# Exploring a nanobody interface with a DUF3489 protein

The target is a DUF3489 domain-containing protein from Alphaproteobacteria.

Target sequence: MSQMQKTETKMEPIRSEKIAAPRAGSKQAKLVAMLSRKNGITISKASEALGWQNHTTSATMTGLRKRGYEIERVDRDNKENIYVIRGETNASN

Starting nanobody, numbered sequentially rather than by an antibody scheme: QVQLQESGGGLVQPGGSLTLSCAASGYTRRIIAMGWFRQAPGKENEGVAAIHLIIGYTTYADSVKGRFTISRDNAKDTVYLRMNSLKPEDTAIYYCASSRYFEGISPDADYWGQGTQVTVSS

The two are predicted to dock like this:
């Protein structure tokens, strides 16, 4: 039985957060702005602000993630989840 | 760690113009927003302008709206503050700041520059 050889993985360099922006003034840009706030936003509040149904907001966030936006979900006990865009921390992988 | 280097301050007459620059280096992936704050003698630190580095949204203090413009050059990791129609009350040390989030002109910035003096005097 062959032994699996561990390969030392080179530490990836810190990358610029230069991802394609939504069109200025669009509802997608407004969503990114709301997600970029210190405490992020819930889907319900984002939907209300944008005039969307919740499923539209959720689908839009999926599309943003595919474009490289790092949208984090913060689970909360007995409360709606918070979604937030933040810069990477030194401790993240 | 992010380092911020301001430049462009100086002495100018009322009605004049200046452009401040702030170059960011280090962990620039931690930056979502950059902005400018100022502190005049005997006054509290005041937010001046901020810009979201991805989507380009800007906000301004009411006292500078229509006179100051913040902009970015993401290729150089630099933001600018173009100051027109300067008044004596604009005299202050101007500080560049960076943040991992964008919420108006937030005083809760992660990193600060050392400041550049702007003096508006006849």
């Amino acid at each position: 039985m062959s032994q699996m050889q561990k390969t030392e993985t080179k530490m990836e360099p810190i990358r610029s957060e230069k991802i394609a922006a939504p069109r200025a003034g669009s509802k997608q840009a407004k969503l990114v702005a709301m997600l970029s706030r210190k405490n992020g936003i819930t889907i319900s509040k984002a939907s209300e602000a944008l005039g969307w149904q919740n499923h539209t907001t959720s689908a839009t966030m999926t599309g943003l993630r595919k474009r490289g936006y790092e949208i984090e979900r913060v689970d909360r006990d007995n409360k709606e989840n918070i979604y937030v865009i933040r810069g990477e921390t030194n401790a993240s992988n | 760690q992010v380092q911020l280097q301001e430049s462009g301050g100086g002495l100018v007459q009322p009605g004049g113009s200046l452009t401040l620059s702030c170059a960011a280096s280090g962990y620039t992936r931690r930056i979502i927003a950059m902005g400018w704050f100022r502190q005049a003698p005997g006054k509290e630190n005041e937010g001046v302008a901020a810009i979201h580095l991805i989507i380009g949204y800007t906000t301004y203090a009411d006292s500078v709206k229509g006179r100051f413009t913040i902009s970015r050059d993401n290729a150089k990791d630099t933001v600018y503050l173009r100051m027109n129609s300067l008044k004596p009350e604009d005299t202050a040390i101007y500080y560049c700041a960076s943040s991992r989030y964008f919420e108006g002109i937030s005083p809760d910035a992660d990193y600060w520059g050392q400041g550049t003096q702007v003096t508006v005097s006849s």

Every structure and binding outcome here is computed rather than measured.

## 1. R29K, Y101H and F102W

Combining R29K in CDR1 with Y101H and F102W in CDR3 is predicted to weaken binding. The binder's Arg29 forms a salt bridge with target Glu70, whereas Lys29 only grazes target Ser16, despite having the same charge. Binder Tyr101 rests against target Arg37 and Lys38, and the smaller histidine keeps only Lys38.

Trp102 preserves the backbone hydrogen bond to target Ser36 and adds contact with target Ala33. The losses appear to outweigh this and other gains, so the starting design remains our reference, the best design so far.

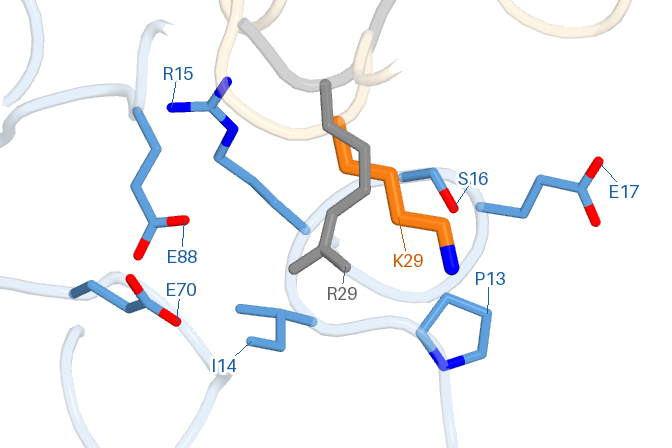
R29K near target Ser16 and Glu70, with the old side chain in gray, the new one in orange and target residues in blue. Only one of the repeated predictions is pictured each time, with dashes for its possible hydrogen bonds; only those that persist from model to model count as bonds in the text.

## 2. A33G and I54L

With A33G in CDR1 and I54L in CDR2, predicted affinity rises. Binder position 33 has no stable target contact before or after, and Leu54 lies against target Tyr69 just as isoleucine does.

The gains appear elsewhere as the nanobody shifts: its Arg30 forms a salt bridge with target Glu88, and its Glu103 settles against target Arg37 and Lys38. The pair may help indirectly by changing how the loops sit. Both mutations enter the reference.

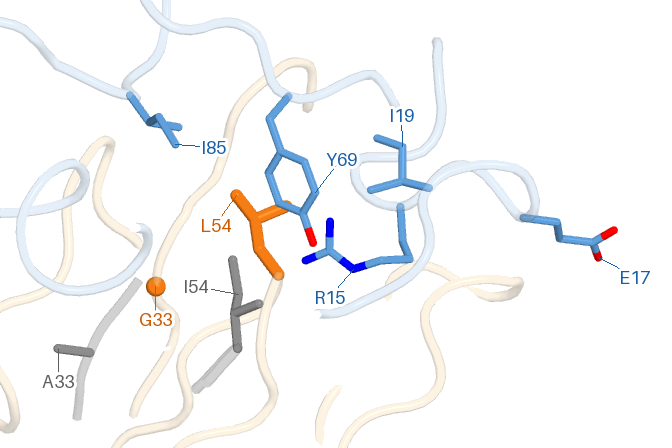
I54L and A33G, with target residues including Tyr69 and Ile85.

## 3. I32V, H52Y and L54F

The combination of I32V, H52Y and L54F is computed to be strongly unfavorable. In the reference, binder His52 hydrogen bonds to target Ser36, Leu54 meets target Tyr69, and Ile32 lightly brushes the target. The variant has no reliable pose. Two larger aromatic side chains may crowd CDR2, but their effects cannot be separated from the trimming at position 32.

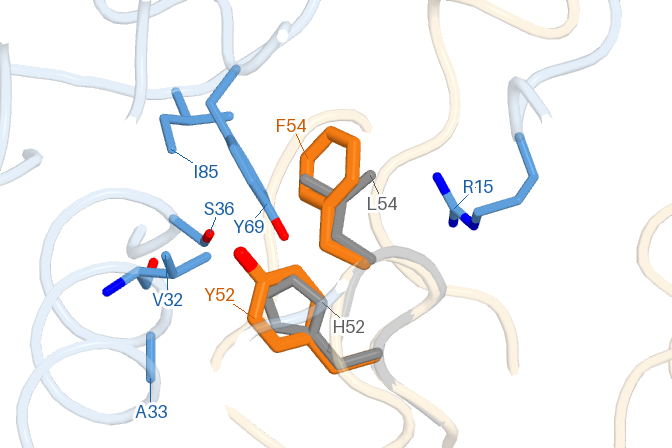
L54F and H52Y laid onto the reference pose, near target Ser36 and Tyr69.

## 4. H52N, Y57D and F102Y

Together, H52N, Y57D and F102Y are predicted to strengthen binding. The compact Asn52 keeps the hydrogen bond to target Ser36, and Tyr102 keeps the backbone bond to that same residue. Asp57 gives up most of the tyrosine's contact with Ala29 and Ala33 on the target helix.

Meanwhile, binder Leu54 gains hydrophobic partners in target Val32 and Ile85, and binder Arg29 reaches target Arg15, although binder Ile55 leaves target Pro22. Better burial of the leucine could explain the net gain. All three mutations carry forward.

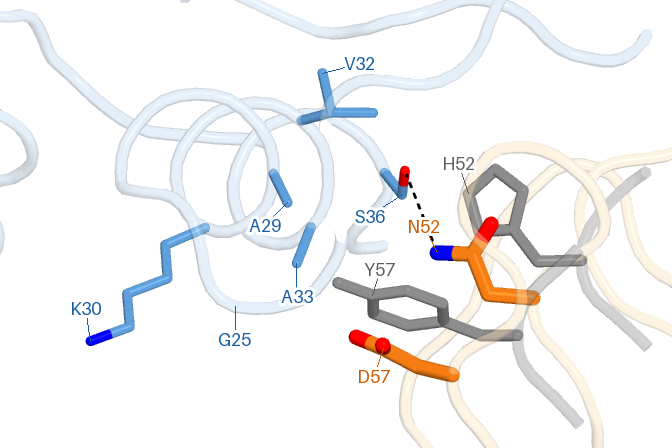
H52N and Y57D beside target Ala29, Val32, Ala33 and Ser36.

## 5. R100E

R100E, a charge reversal in CDR3, is computed to be favorable. Binder Arg100 only skims target Ile85 and Gly87, and the glutamate has no consistent partner. The pose adjusts, bringing binder Leu54 against target Glu88 and moving the packing of binder Arg30 from target Gly87 and Glu88 to Arg86.

That places two positive charges close together, so the contacts do not readily explain the improvement. This variant becomes the reference.

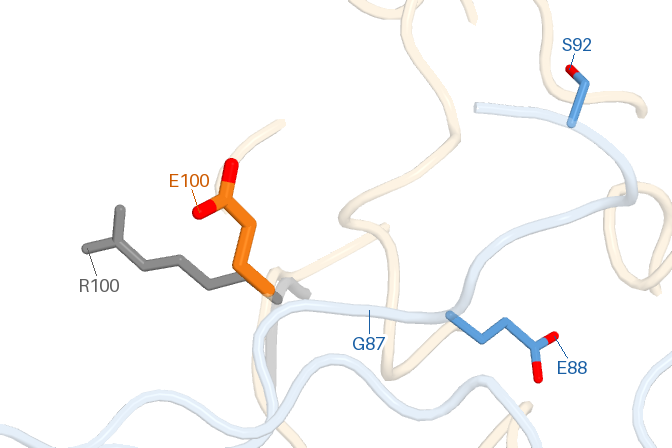
R100E with target Gly87, Glu88 and Ser92.

## 6. R29G and L54R

Predicted affinity falls sharply with R29G and L54R, and no dependable pose emerges. Glycine removes the side chain that pairs with target Glu70. Arginine puts a charge where leucine nestles among target Val32, Tyr69 and Ile85, a largely hydrophobic patch. Either change could be costly, and neither is kept.

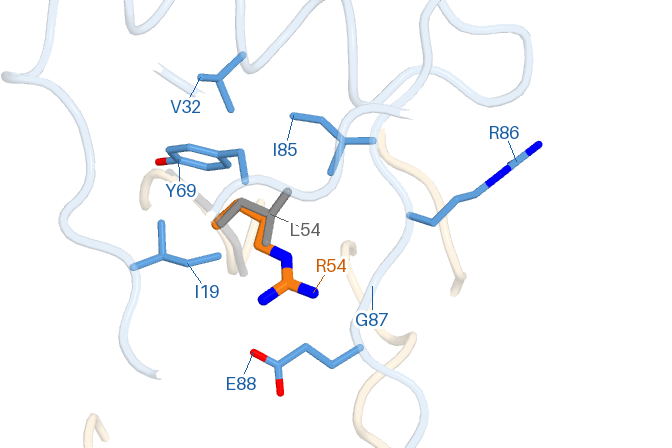
L54R with target Val32, Tyr69, Ile85 and Glu88.

## 7. R29K and L54E

Pairing R29K with L54E is predicted to weaken binding greatly. The nanobody adopts a different pose, in which its Lys29 makes a backbone hydrogen bond with target Arg73. Its Glu54 forms a salt bridge with target Arg65, hydrogen bonds to target Ser58 and touches target Ile43 and Tyr83.

These contacts sound attractive, but they apparently cannot replace the salt bridge to target Glu70 and the leucine's hydrophobic packing.

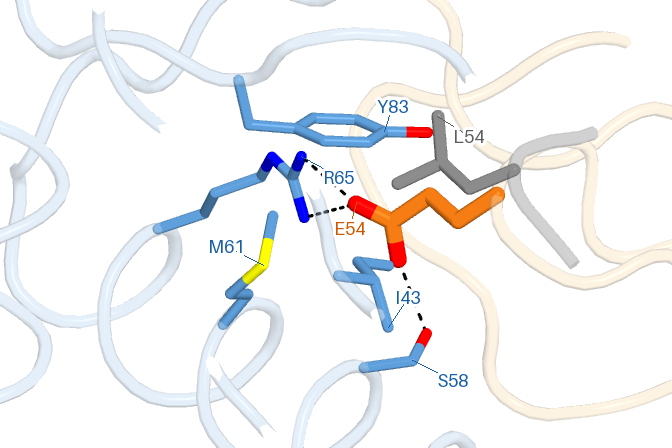
L54E near target Ile43, Ser58, Arg65 and Tyr83, with the old binder laid onto the new pose.

## 8. R29G, L54M and I55V

The variant carrying R29G, L54M and I55V is computed to be highly unfavorable. It cannot be placed confidently on the target. Both CDR2 mutations stay hydrophobic, but methionine is more flexible than leucine, and valine has less reach than isoleucine toward target Val32 and Ala33. Because the partner of target Glu70 also disappears, these conservative swaps cannot be judged separately.

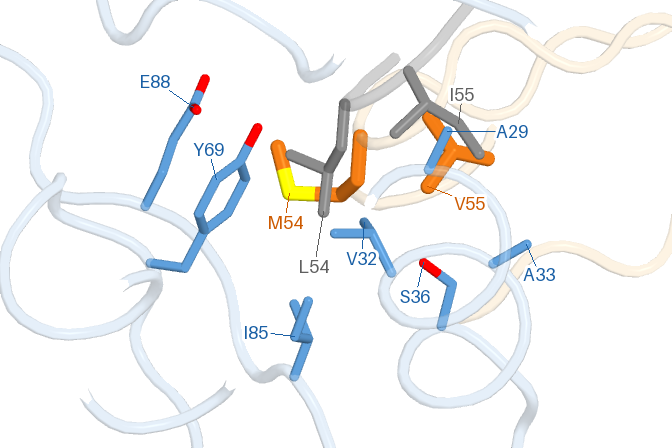
L54M and I55V laid onto the reference pose, near target Val32, Ala33 and Tyr69.

## 9. R30D, Y101E and Y102S

Introducing R30D, Y101E and Y102S makes predicted affinity fall steeply. On charge alone, the acids look plausible: binder position 30 sits near target Arg86, and position 101 against target Lys38. Yet no convincing pose results. Stripping two aromatic rings from CDR3 may cost more than charge pairing can return.

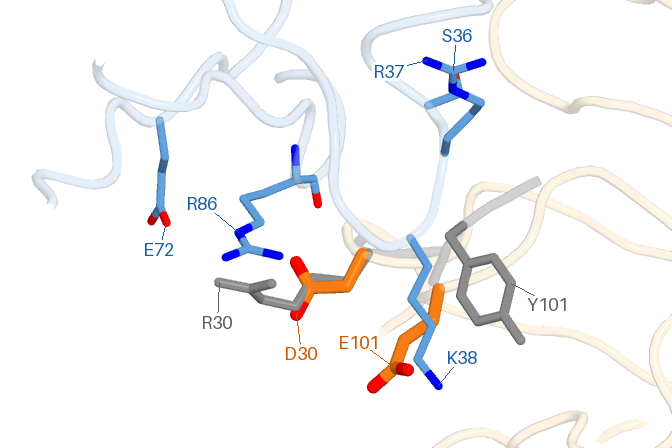
Y101E and R30D laid onto the reference pose, with target Lys38 and Arg86.

## 10. G26T

On its own, G26T in CDR1 is predicted to weaken binding substantially. Neither residue has a lasting target contact, but the pose moves and salt bridges break, from binder Arg29 to target Glu70 and from framework Lys76 to target Glu88. Binder Leu54 also leaves Glu88.

New packing against target Ile85 and Gly87 does not compensate. Glycine may permit a loop shape that the branched threonine resists.

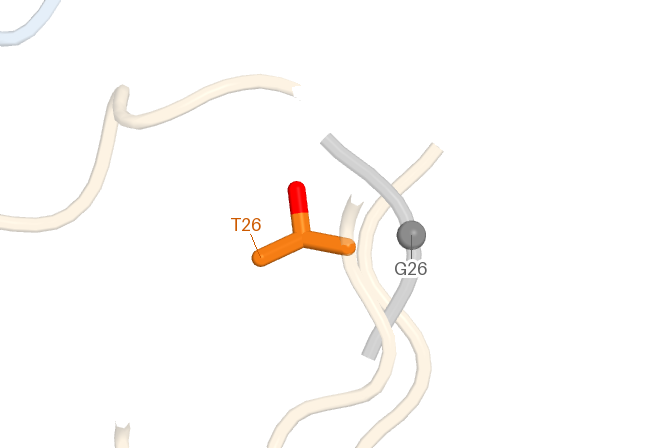
G26T with the old binder laid onto the new pose and no target residue close enough to draw.

## 11. R30L

R30L is computed to be unfavorable. Leucine removes the like-charge pairing with target Arg86, contacts target Arg15 and Gly87, and makes a backbone hydrogen bond to the latter. Binder Tyr27 and Thr28 gain hydrogen bonds to target Thr89.

However, the shifted pose loses the salt bridges to target Glu70 and Glu88, and binder Arg29 now sits beside target Arg86. The repulsion seems merely to have moved.

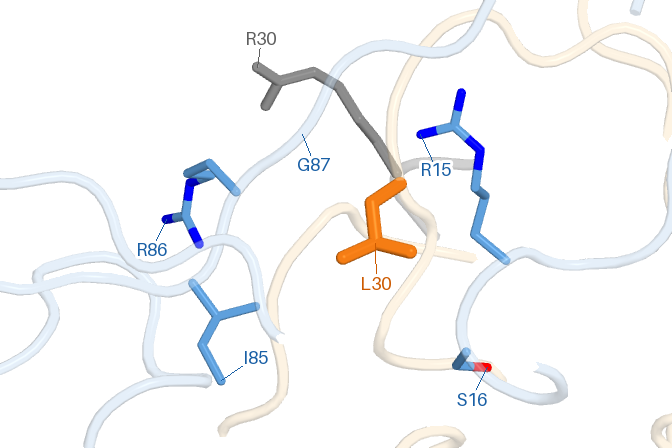
R30L near target Arg15, Arg86 and Gly87, with the old binder laid onto the new pose.

## 12. I32H

I32H brings a large fall in predicted affinity. In the current reference, binder Ile32 leans on target Ser36, which also hydrogen bonds to CDR2 and CDR3. With histidine, the pose becomes uncertain, suggesting that a polar ring fits poorly at this junction.

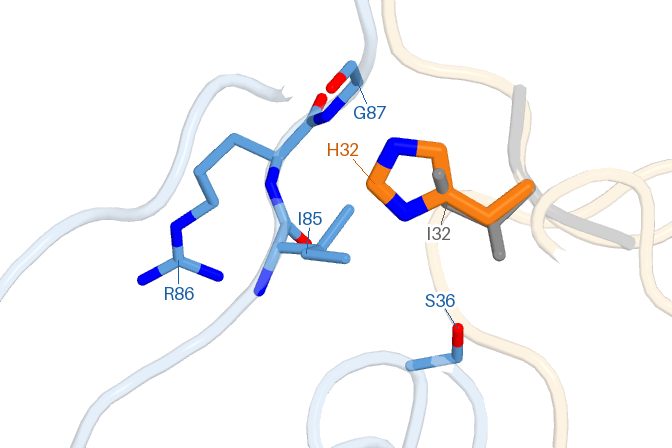
I32H laid onto the reference pose, near target Ser36 and Ile85.

## 13. N52H and E103D

The reversion N52H, combined with E103D, is predicted to weaken binding. His52 still hydrogen bonds to target Ser36. The shorter Asp103 keeps its bond to the backbone of target Lys38 but no longer packs against that residue.

As the pose shifts, binder Leu54 loses target Val32 and Ile85, the contacts it gains in variant 4. This hints that Asn52 helps the leucine settle, though neither variant isolates that effect.

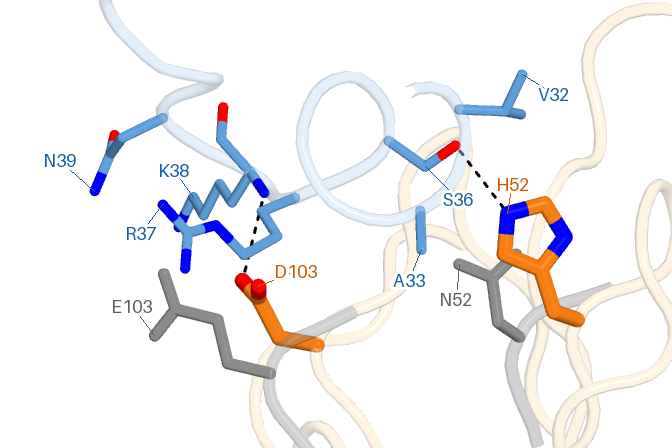
E103D and N52H with target Ser36, Arg37 and Lys38.

## 14. N52R

With N52R alone, predicted affinity falls a long way. The reference asparagine hydrogen bonds to target Ser36, while the variant finds no reliable placement. A long, charged side chain probably cannot fit this close to the target helix.

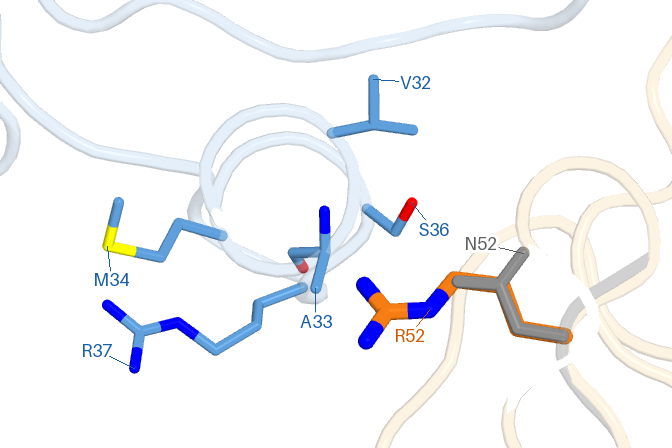
N52R laid onto the reference pose, beside target Val32, Ala33 and Ser36.

## 15. R29Y, Y101R and Y102G

Taken together, R29Y, Y101R and Y102G are computed to be very unfavorable. With no trustworthy pose, several explanations remain open. Tyr29 cannot form a salt bridge with target Glu70, Arg101 would bring positive charge toward target Lys38, and Gly102 may loosen the backbone that bonds to target Ser36.

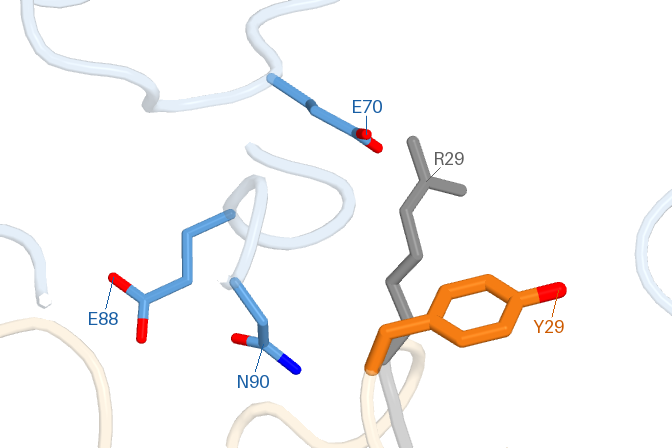
R29Y laid onto the reference pose, with target Glu70, Glu88 and Asn90.

## 16. Y102F

Removing a hydroxyl through Y102F is predicted to weaken binding. Both residues make the same backbone hydrogen bond to target Ser36, so the contacts leave the difference unexplained. This isolated reversion does show that the predictions prefer tyrosine in this background, and Tyr102 stays.

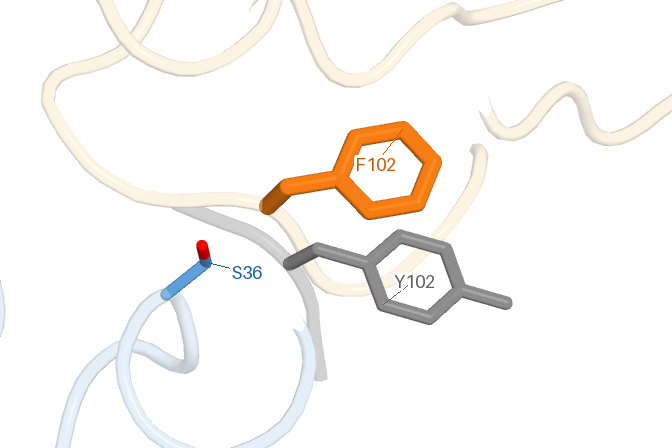
Y102F beside target Ser36.

## What this target wants from a binder

The best design is variant 5, which carries A33G, H52N, I54L, Y57D, R100E and F102Y. Its interface is confidently modelled, and it is predicted to bind far more strongly than the starting nanobody.

Final sequence: QVQLQESGGGLVQPGGSLTLSCAASGYTRRIIGMGWFRQAPGKENEGVAAINLLIGDTTYADSVKGRFTISRDNAKDTVYLRMNSLKPEDTAIYYCASSEYYEGISPDADYWGQGTQVTVSS

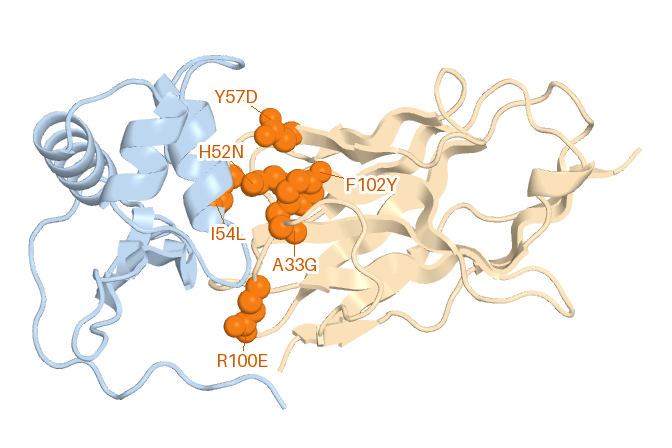
The final complex, with the target in pale blue, the binder in pale orange and side chains that differ from the start as orange spheres.

The predictions favor a close fit around target Ser36, supplied by the binder's aliphatic Ile32, small polar Asn52 and the backbone of Tyr102. Beside these, they favor branched hydrophobic side chains: Leu54 against target Val32, Tyr69 and Ile85, and Ile55 against target Val32 and Ala33.

Around this core, the preferred pose pairs binder Arg29 with target Glu70, binder Lys76 with target Glu88, and binder Asp108 with target Lys38. That lysine also meets the binder's aromatic Tyr101 and acidic Glu103.

The predictions argue against arginine at binder position 52, histidine at 32 and leucine at 30. Replacing Arg29 or Tyr101, or putting a charge or aromatic ring at 54, also fares poorly, though these changes appear only alongside other mutations. Finally, the predictions favor keeping binder Gly26 and Glu100, which make no steady target contact but may help position the residues that do.